The target is the DUF6751 family protein from Holdemania, possibly a single domain of it.

Target sequence: MFPHTITVYRHQDDDSYSRTVIHGVYWYGSRSRTKSNKGVDQDAAVTVIIPFLDADVQPGDLIVKSEWKTVRSKAELEDVKEWITAESVSEHDVGSELDGITVKGS

Starting binder sequence: SEEEEKRELIRQINDVYNELKRRGLVSPSVQKLYDHFREKVRNGEADADDLLFVLVRLRDVLEAAQ

Computed backbone of the complex, before any changes:
């Protein structure tokens, strides 16, 4: 059920990006939807479900749907087919073995 | 629409939970997750991402038992 791997990049004070690979997540949706020029906005949205609480993801992180290489800038992701900027991170912590994290981004 | 997506997710969560119950697979962890889901829906606090989380987790429990 959790077949996907993601790479999380976080901008650092020295303008570098840290890189963390997280295995065993679920990626739902696609960033590839395009806004209409007719004034009807329908933003593409992705949801990433992480089935554990000890993953370090926060708003602003760049997330690639795969194990991806070290990058030095956001521009290096322009050729990646499936990536997002994390916009929200929600913990589902009810004291259960099924607790986890939902990340939403676009 | 988001409301239509939420209604479908709720239906699927209930179906999976009922199947787990029929098979005797409602552990304390499953029950906590389901009860929390029901409370959020009742209070109008569940968004589609919360519902997708619950559905994916419950389906994983069902698949692991098969």

All structures and binding outcomes described here were computed rather than measured.

## Mutant 1: Lys32 to Thr

Changing Lys32 to Thr, in the binder's second helix, left predicted binding about the same. Lysine had packed on target Val94 and hydrogen-bonded to the backbone of Gly95. Threonine kept Val94 and traded the bond for packing on Ser96, apparently an even exchange. The starting design remained the template, the best design so far.

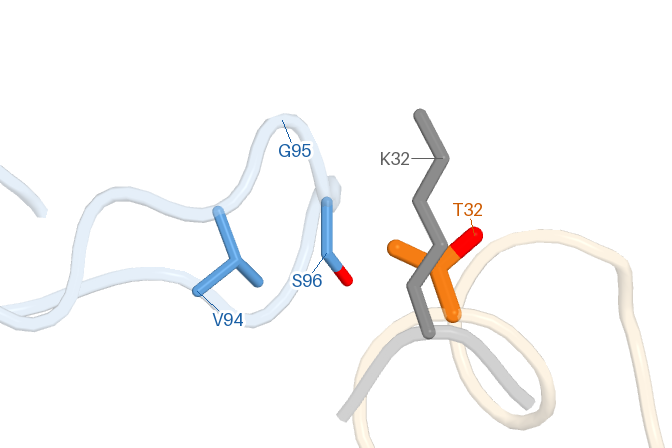
Lys32 to Thr beside target Val94, Gly95 and Ser96, with the old side chain gray, the new one orange and target residues blue. Here and below, any dashes link polar atoms that lie close in one sampled model; the discussion ignores those that don't recur across predictions.

## Mutant 2: Val30 to Asn

Val30 to Asn, also in helix 2, was predicted to weaken binding and was dropped. Valine only grazed target Leu98, and the mutant could not be placed reliably on the target. So marginal a contact explains little; asparagine, being polar and a poor helix former, may have unsettled the binder itself.

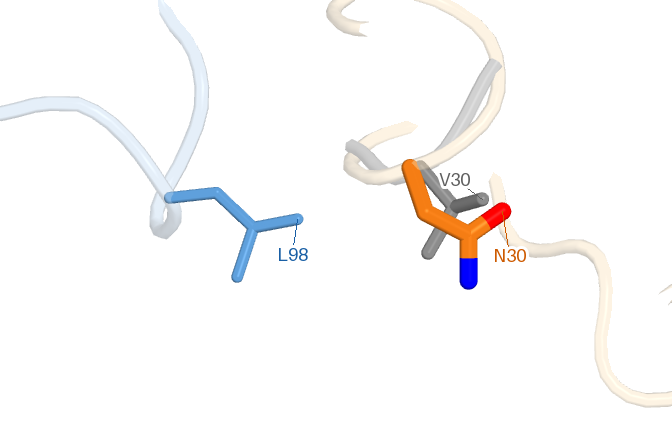
Val30 to Asn, with target Leu98.

## Mutant 3: Glu63 to Gln

Predicted affinity held steady when Glu63, late in helix 3, became Gln. Glutamate had brushed target Met1, and the neutral amide packed against it more fully, to no evident benefit. The template kept Glu63.

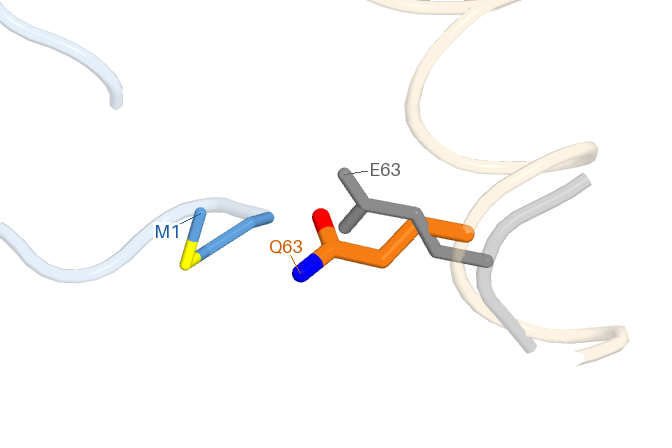
Glu63 to Gln, with target Met1.

## Mutant 4: Asp50 to Asn

Asp50 to Asn, early in helix 3, made no real difference to predicted binding. Aspartate had packed on target His92, whereas asparagine hydrogen-bonded to it. Neither removing the charge nor adding that bond seemed to count for much, and the template stood.

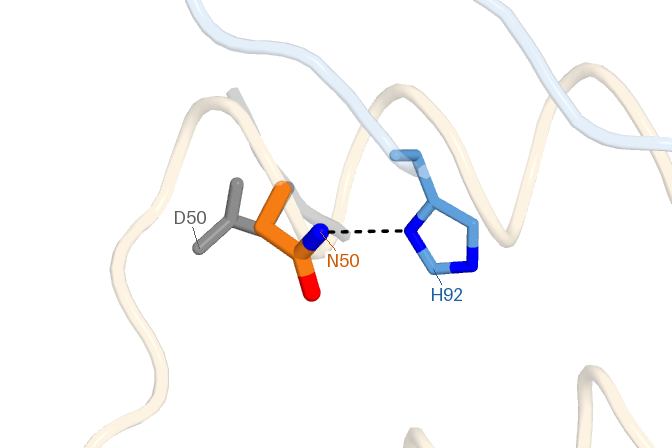
Asp50 to Asn, with target His92.

## Mutant 5: Phe53 to Leu

With Phe53 changed to Leu in helix 3, predicted affinity fell steeply. The ring had lain against target Ile49, His92, Asp99 and Gly100, bridging strand and loop residues. The mutant had no dependable binding position and was discarded. Leucine is hydrophobic too, so the site probably needs the ring's size and flat face.

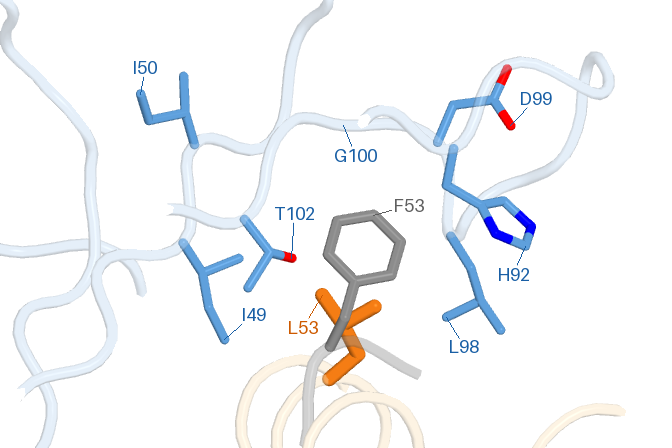
Phe53 to Leu, with target residues including Ile49, His92, Asp99 and Gly100.

## Mutant 6: Ser29 to Ala

Ser29 to Ala, near the start of helix 2, was predicted to strengthen binding. Serine had packed on target Leu98; alanine touched Glu97 as well, although binder Phe53 lost contact with Asp99. A methyl group probably suits the leucine better than a hydroxyl does, and alanine also favors helix. This mutant became the template.

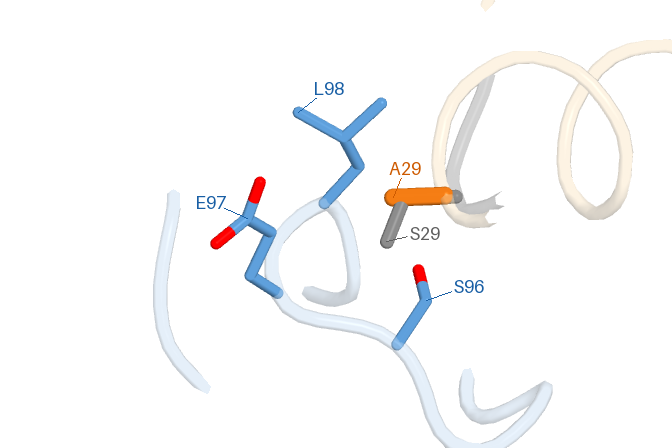
Ser29 to Ala, with target Ser96, Glu97 and Leu98.

## Mutant 7: His36 to Gly

Replacing His36 with Gly in helix 2 raised predicted affinity, and the mutation was carried forward. Histidine had packed on target Val94, while glycine made no lasting contact. Binder Leu33 now reached target His92, and Glu63 hydrogen-bonded to the Met1 backbone. Meanwhile, binder Asp50 lost its packing on His92, and Arg59 and Asp60 lost theirs on Met1. Removing the ring may have let the helices settle differently, but these mixed changes give no clear explanation.

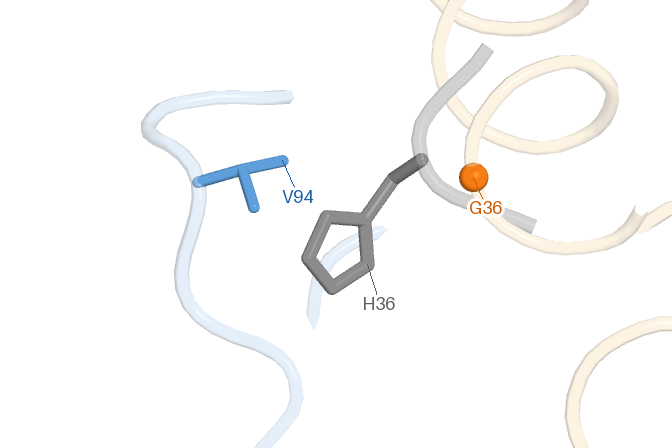
His36 to Gly, with target Val94.

## Mutant 8: Glu63 to Ile

Glu63 to Ile left predicted affinity essentially unchanged, and the template was retained. Glutamate's hydrogen bond to the backbone of target Met1 gave way to a glancing contact. With glutamine also tolerated, this helix 3 position appeared to contribute little.

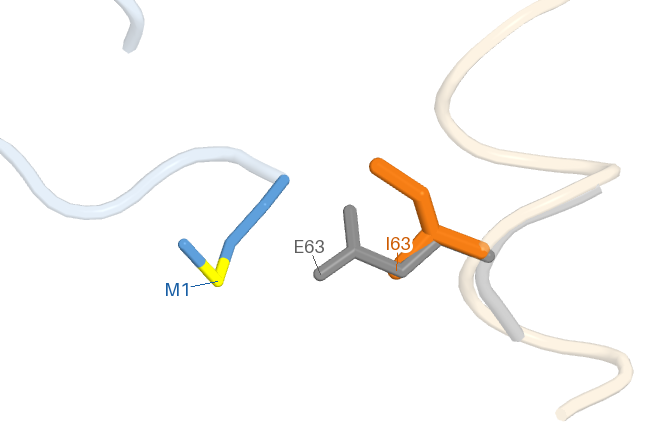
Glu63 to Ile, with target Met1.

## Mutant 9: Arg57 to Tyr

Arg57 to Tyr, in helix 3, was predicted to weaken binding severely and was rejected. Arginine had packed on target Phe2, Pro51 and Leu98 while hydrogen-bonding to the backbone of Glu97 and Leu98. No reliable arrangement emerged for the mutant. A stiff ring with one hydroxyl presumably could not replace a flexible chain tipped with several hydrogen-bond donors.

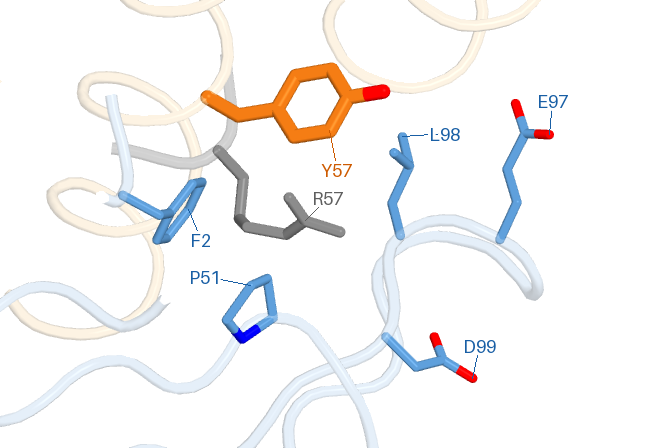
Arg57 to Tyr, with target Phe2, Pro51, Glu97, Leu98 and Asp99.

## Mutant 10: Leu33 to Trp

Predicted affinity dropped sharply when Leu33, in helix 2, became Trp. Leucine had packed on target His92 and Leu98. Tryptophan kept Leu98 and hydrogen-bonded to Ser96, but left His92, and binder Ala29 and Val61 both lost Leu98. The bulky indole probably pushed its neighbors off that leucine. The template kept Leu33.

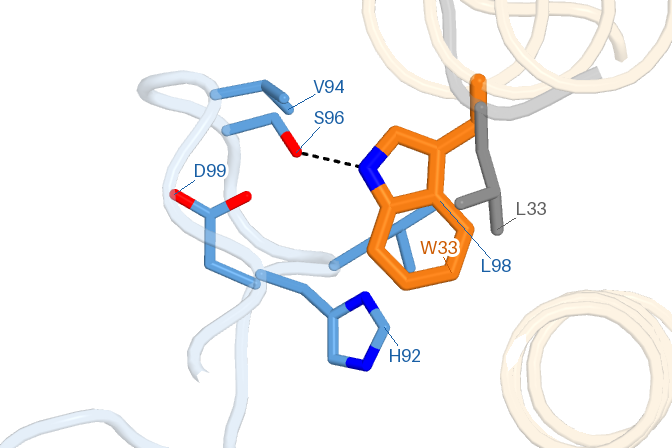
Leu33 to Trp, with target residues including His92, Ser96 and Leu98.

## Mutant 11: Ala29 to Val

Ala29 to Val brought a large fall in predicted affinity and was not kept. Valine still packed on target Leu98 but lost alanine's contact with Glu97. Binder Leu33 also came away from His92, and Glu63 lost its bond to Met1. The branched side chain was probably too wide for this close approach to the target loop.

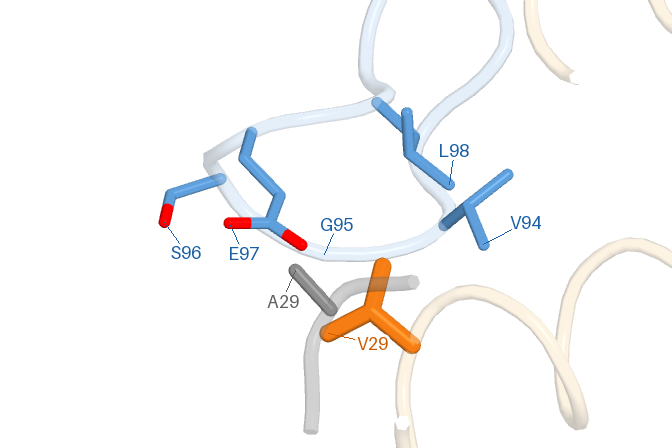
Ala29 to Val, with the target loop from Val94 to Leu98.

## Mutant 12: Leu52 to His

Mutating Leu52 to His in helix 3 lowered predicted affinity, so leucine stayed. It had packed on target Tyr28, Thr47 and Ile49, of which histidine retained only Tyr28. Binder Asp49 gained packing on target Lys104 but lost a hydrogen bond to Thr47, and binder Val61 left Leu98. The polar ring seemed a poor match for this largely hydrophobic patch.

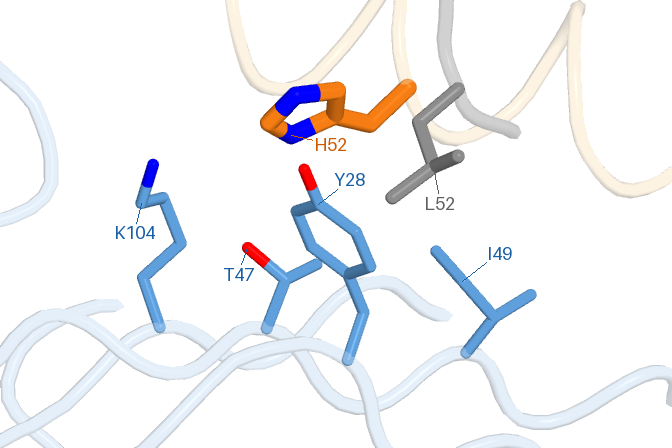
Leu52 to His, with target Tyr28, Thr47, Ile49 and Lys104.

## Mutant 13: Leu33 to Lys

Leu33 to Lys was predicted to weaken binding greatly, and the template stood. Lysine packed on target Leu98 but, unlike leucine, not on His92. Binder Arg57 gained a hydrogen bond to the Asp99 backbone, while Asp49 lost its bond to Thr47 and Val61 lost Leu98. Taken with tryptophan, this suggested a site suited to a medium-sized, uncharged side chain.

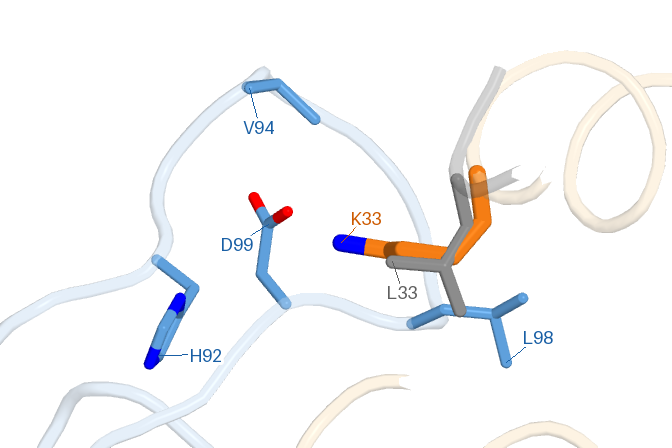
Leu33 to Lys, with target His92, Val94, Leu98 and Asp99.

## Mutant 14: Ala29 to Gly

With Ala29 changed to Gly, predicted affinity fell, and alanine was retained. Packing on target Glu97 and Leu98 dwindled to faint contact with those residues and Ser96, despite a new hydrogen bond from binder Ser27 to Glu97. A single methyl seemed the best fit: glycine offered too little, valine too much, and serine was more polar.

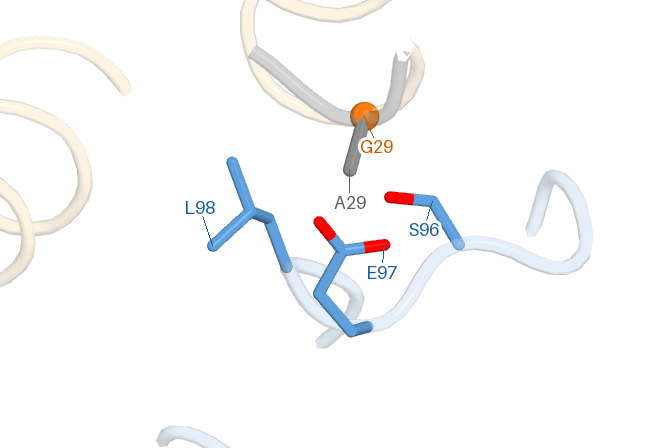
Ala29 to Gly, with target Ser96, Glu97 and Leu98.

## Mutant 15: Asp50 to Phe

Asp50 to Phe raised predicted affinity greatly and gave a new template. Aspartate no longer had a stable target contact, whereas phenylalanine packed on target His92 and Val94. In helix 2, binder Ala29 left Glu97 and Lys32 left Val94, both engaging Ser96, by a backbone hydrogen bond and by packing respectively. Binder Asp49 also gained packing on Lys104. Since asparagine had changed little earlier, the benefit probably came from burying nonpolar surface rather than from removing the charge.

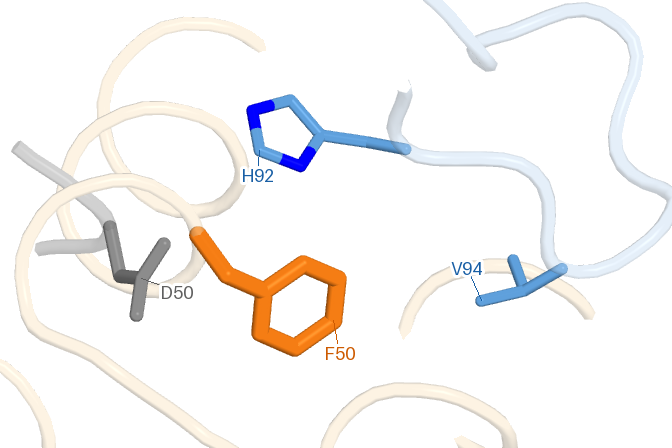
Asp50 to Phe, with target His92 and Val94.

## Mutant 16: Asp60 to Ala

Predicted binding was much the same after Asp60, in helix 3, became Ala. Packing on target Phe2 persisted, and the lost hydrogen bond to the Met1 backbone was taken up by binder Glu63, which may have compensated. The template kept Asp60.

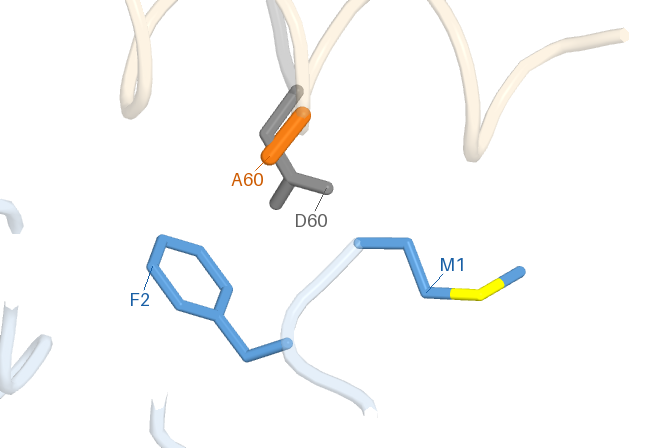
Asp60 to Ala, with target Met1 and Phe2.

## Mutant 17: Ala65 to Gly

Ala65 to Gly had no appreciable effect on predicted affinity and was not adopted. Neither residue made sustained contact with the target, and added flexibility at the end of helix 3 probably cost little.

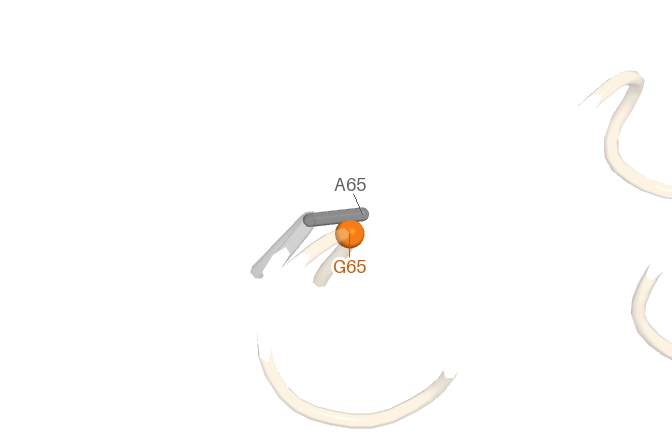
Ala65 to Gly, with no target residue near enough to draw.

## Mutant 18: Arg57 to Lys

Arg57 to Lys was predicted to weaken binding substantially, so arginine stayed. Lysine still packed on target Phe2 and Leu98 but lost Pro51, and the backbone hydrogen bonds moved from Pro51 and Leu98 to Glu97 and Asp99. Elsewhere, binder Phe50 lost Val94, and Ala29 and Lys32 lost Ser96. New contacts from binder Lys32, Leu52 and Val56, to target Val94, Thr47 and Tyr26 respectively, did not compensate. Positive charge alone was apparently insufficient; as with tyrosine, the likely deficit was arginine's reach and flat guanidinium group.

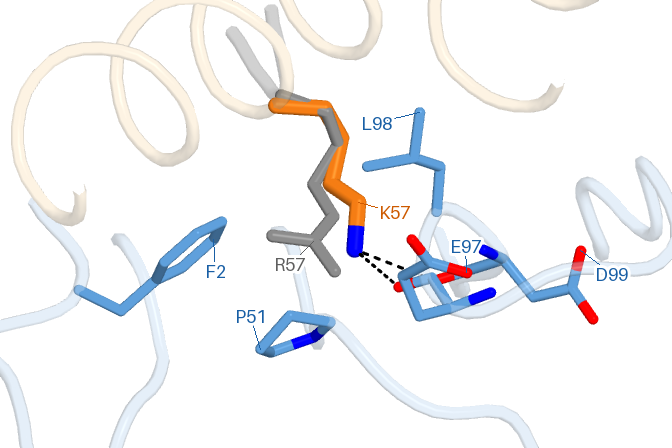
Arg57 to Lys, with target Phe2, Pro51, Glu97, Leu98 and Asp99.

## The final design

The best design was mutant 15, combining Ser29 to Ala, His36 to Gly and Asp50 to Phe. Its interface was modelled with confidence, and its predicted binding was far stronger than the starting design's.

Final binder sequence: SEEEEKRELIRQINDVYNELKRRGLVSPAVQKLYDGFREKVRNGEADADFLLFVLVRLRDVLEAAQ

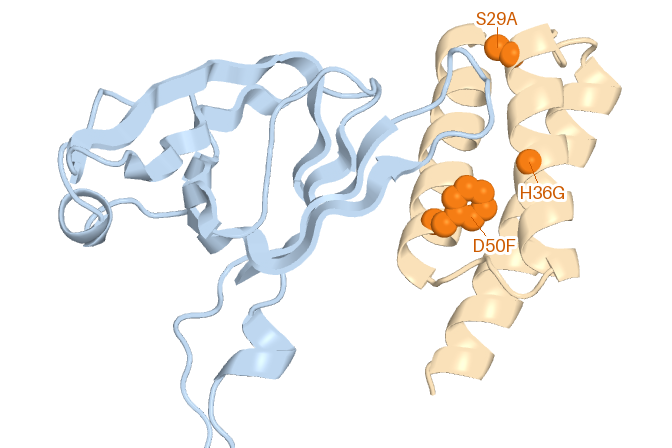
The final complex, with the target pale blue, the binder pale orange and the side chains that differ from the start as orange spheres.

## What this target wants

The predictions favored an interface carried mainly by helix 3: an aromatic ring at binder position 50 against target His92 and Val94, another at 53 against Ile49, His92, Asp99 and Gly100, and arginine at 57, packing on Phe2, Pro51 and Leu98 while bonding to the target backbone. Leucine was preferred to histidine at 52. Binder Val56, on target Phe2 and Ile49, and binder Asp49, salt-bridged to Lys104, also contributed contacts but were never varied.

On helix 2, the predictions favored closely sized nonpolar side chains against target Leu98: alanine at 29 and leucine at 33. Glycine was preferred to histidine at 36, while positions 32, 60, 63 and 65 tolerated the mutations tried. They argued against branching or glycine at 29, asparagine at 30, bulk or positive charge at 33, shrinking Phe53 to leucine, and replacing Arg57, even with lysine.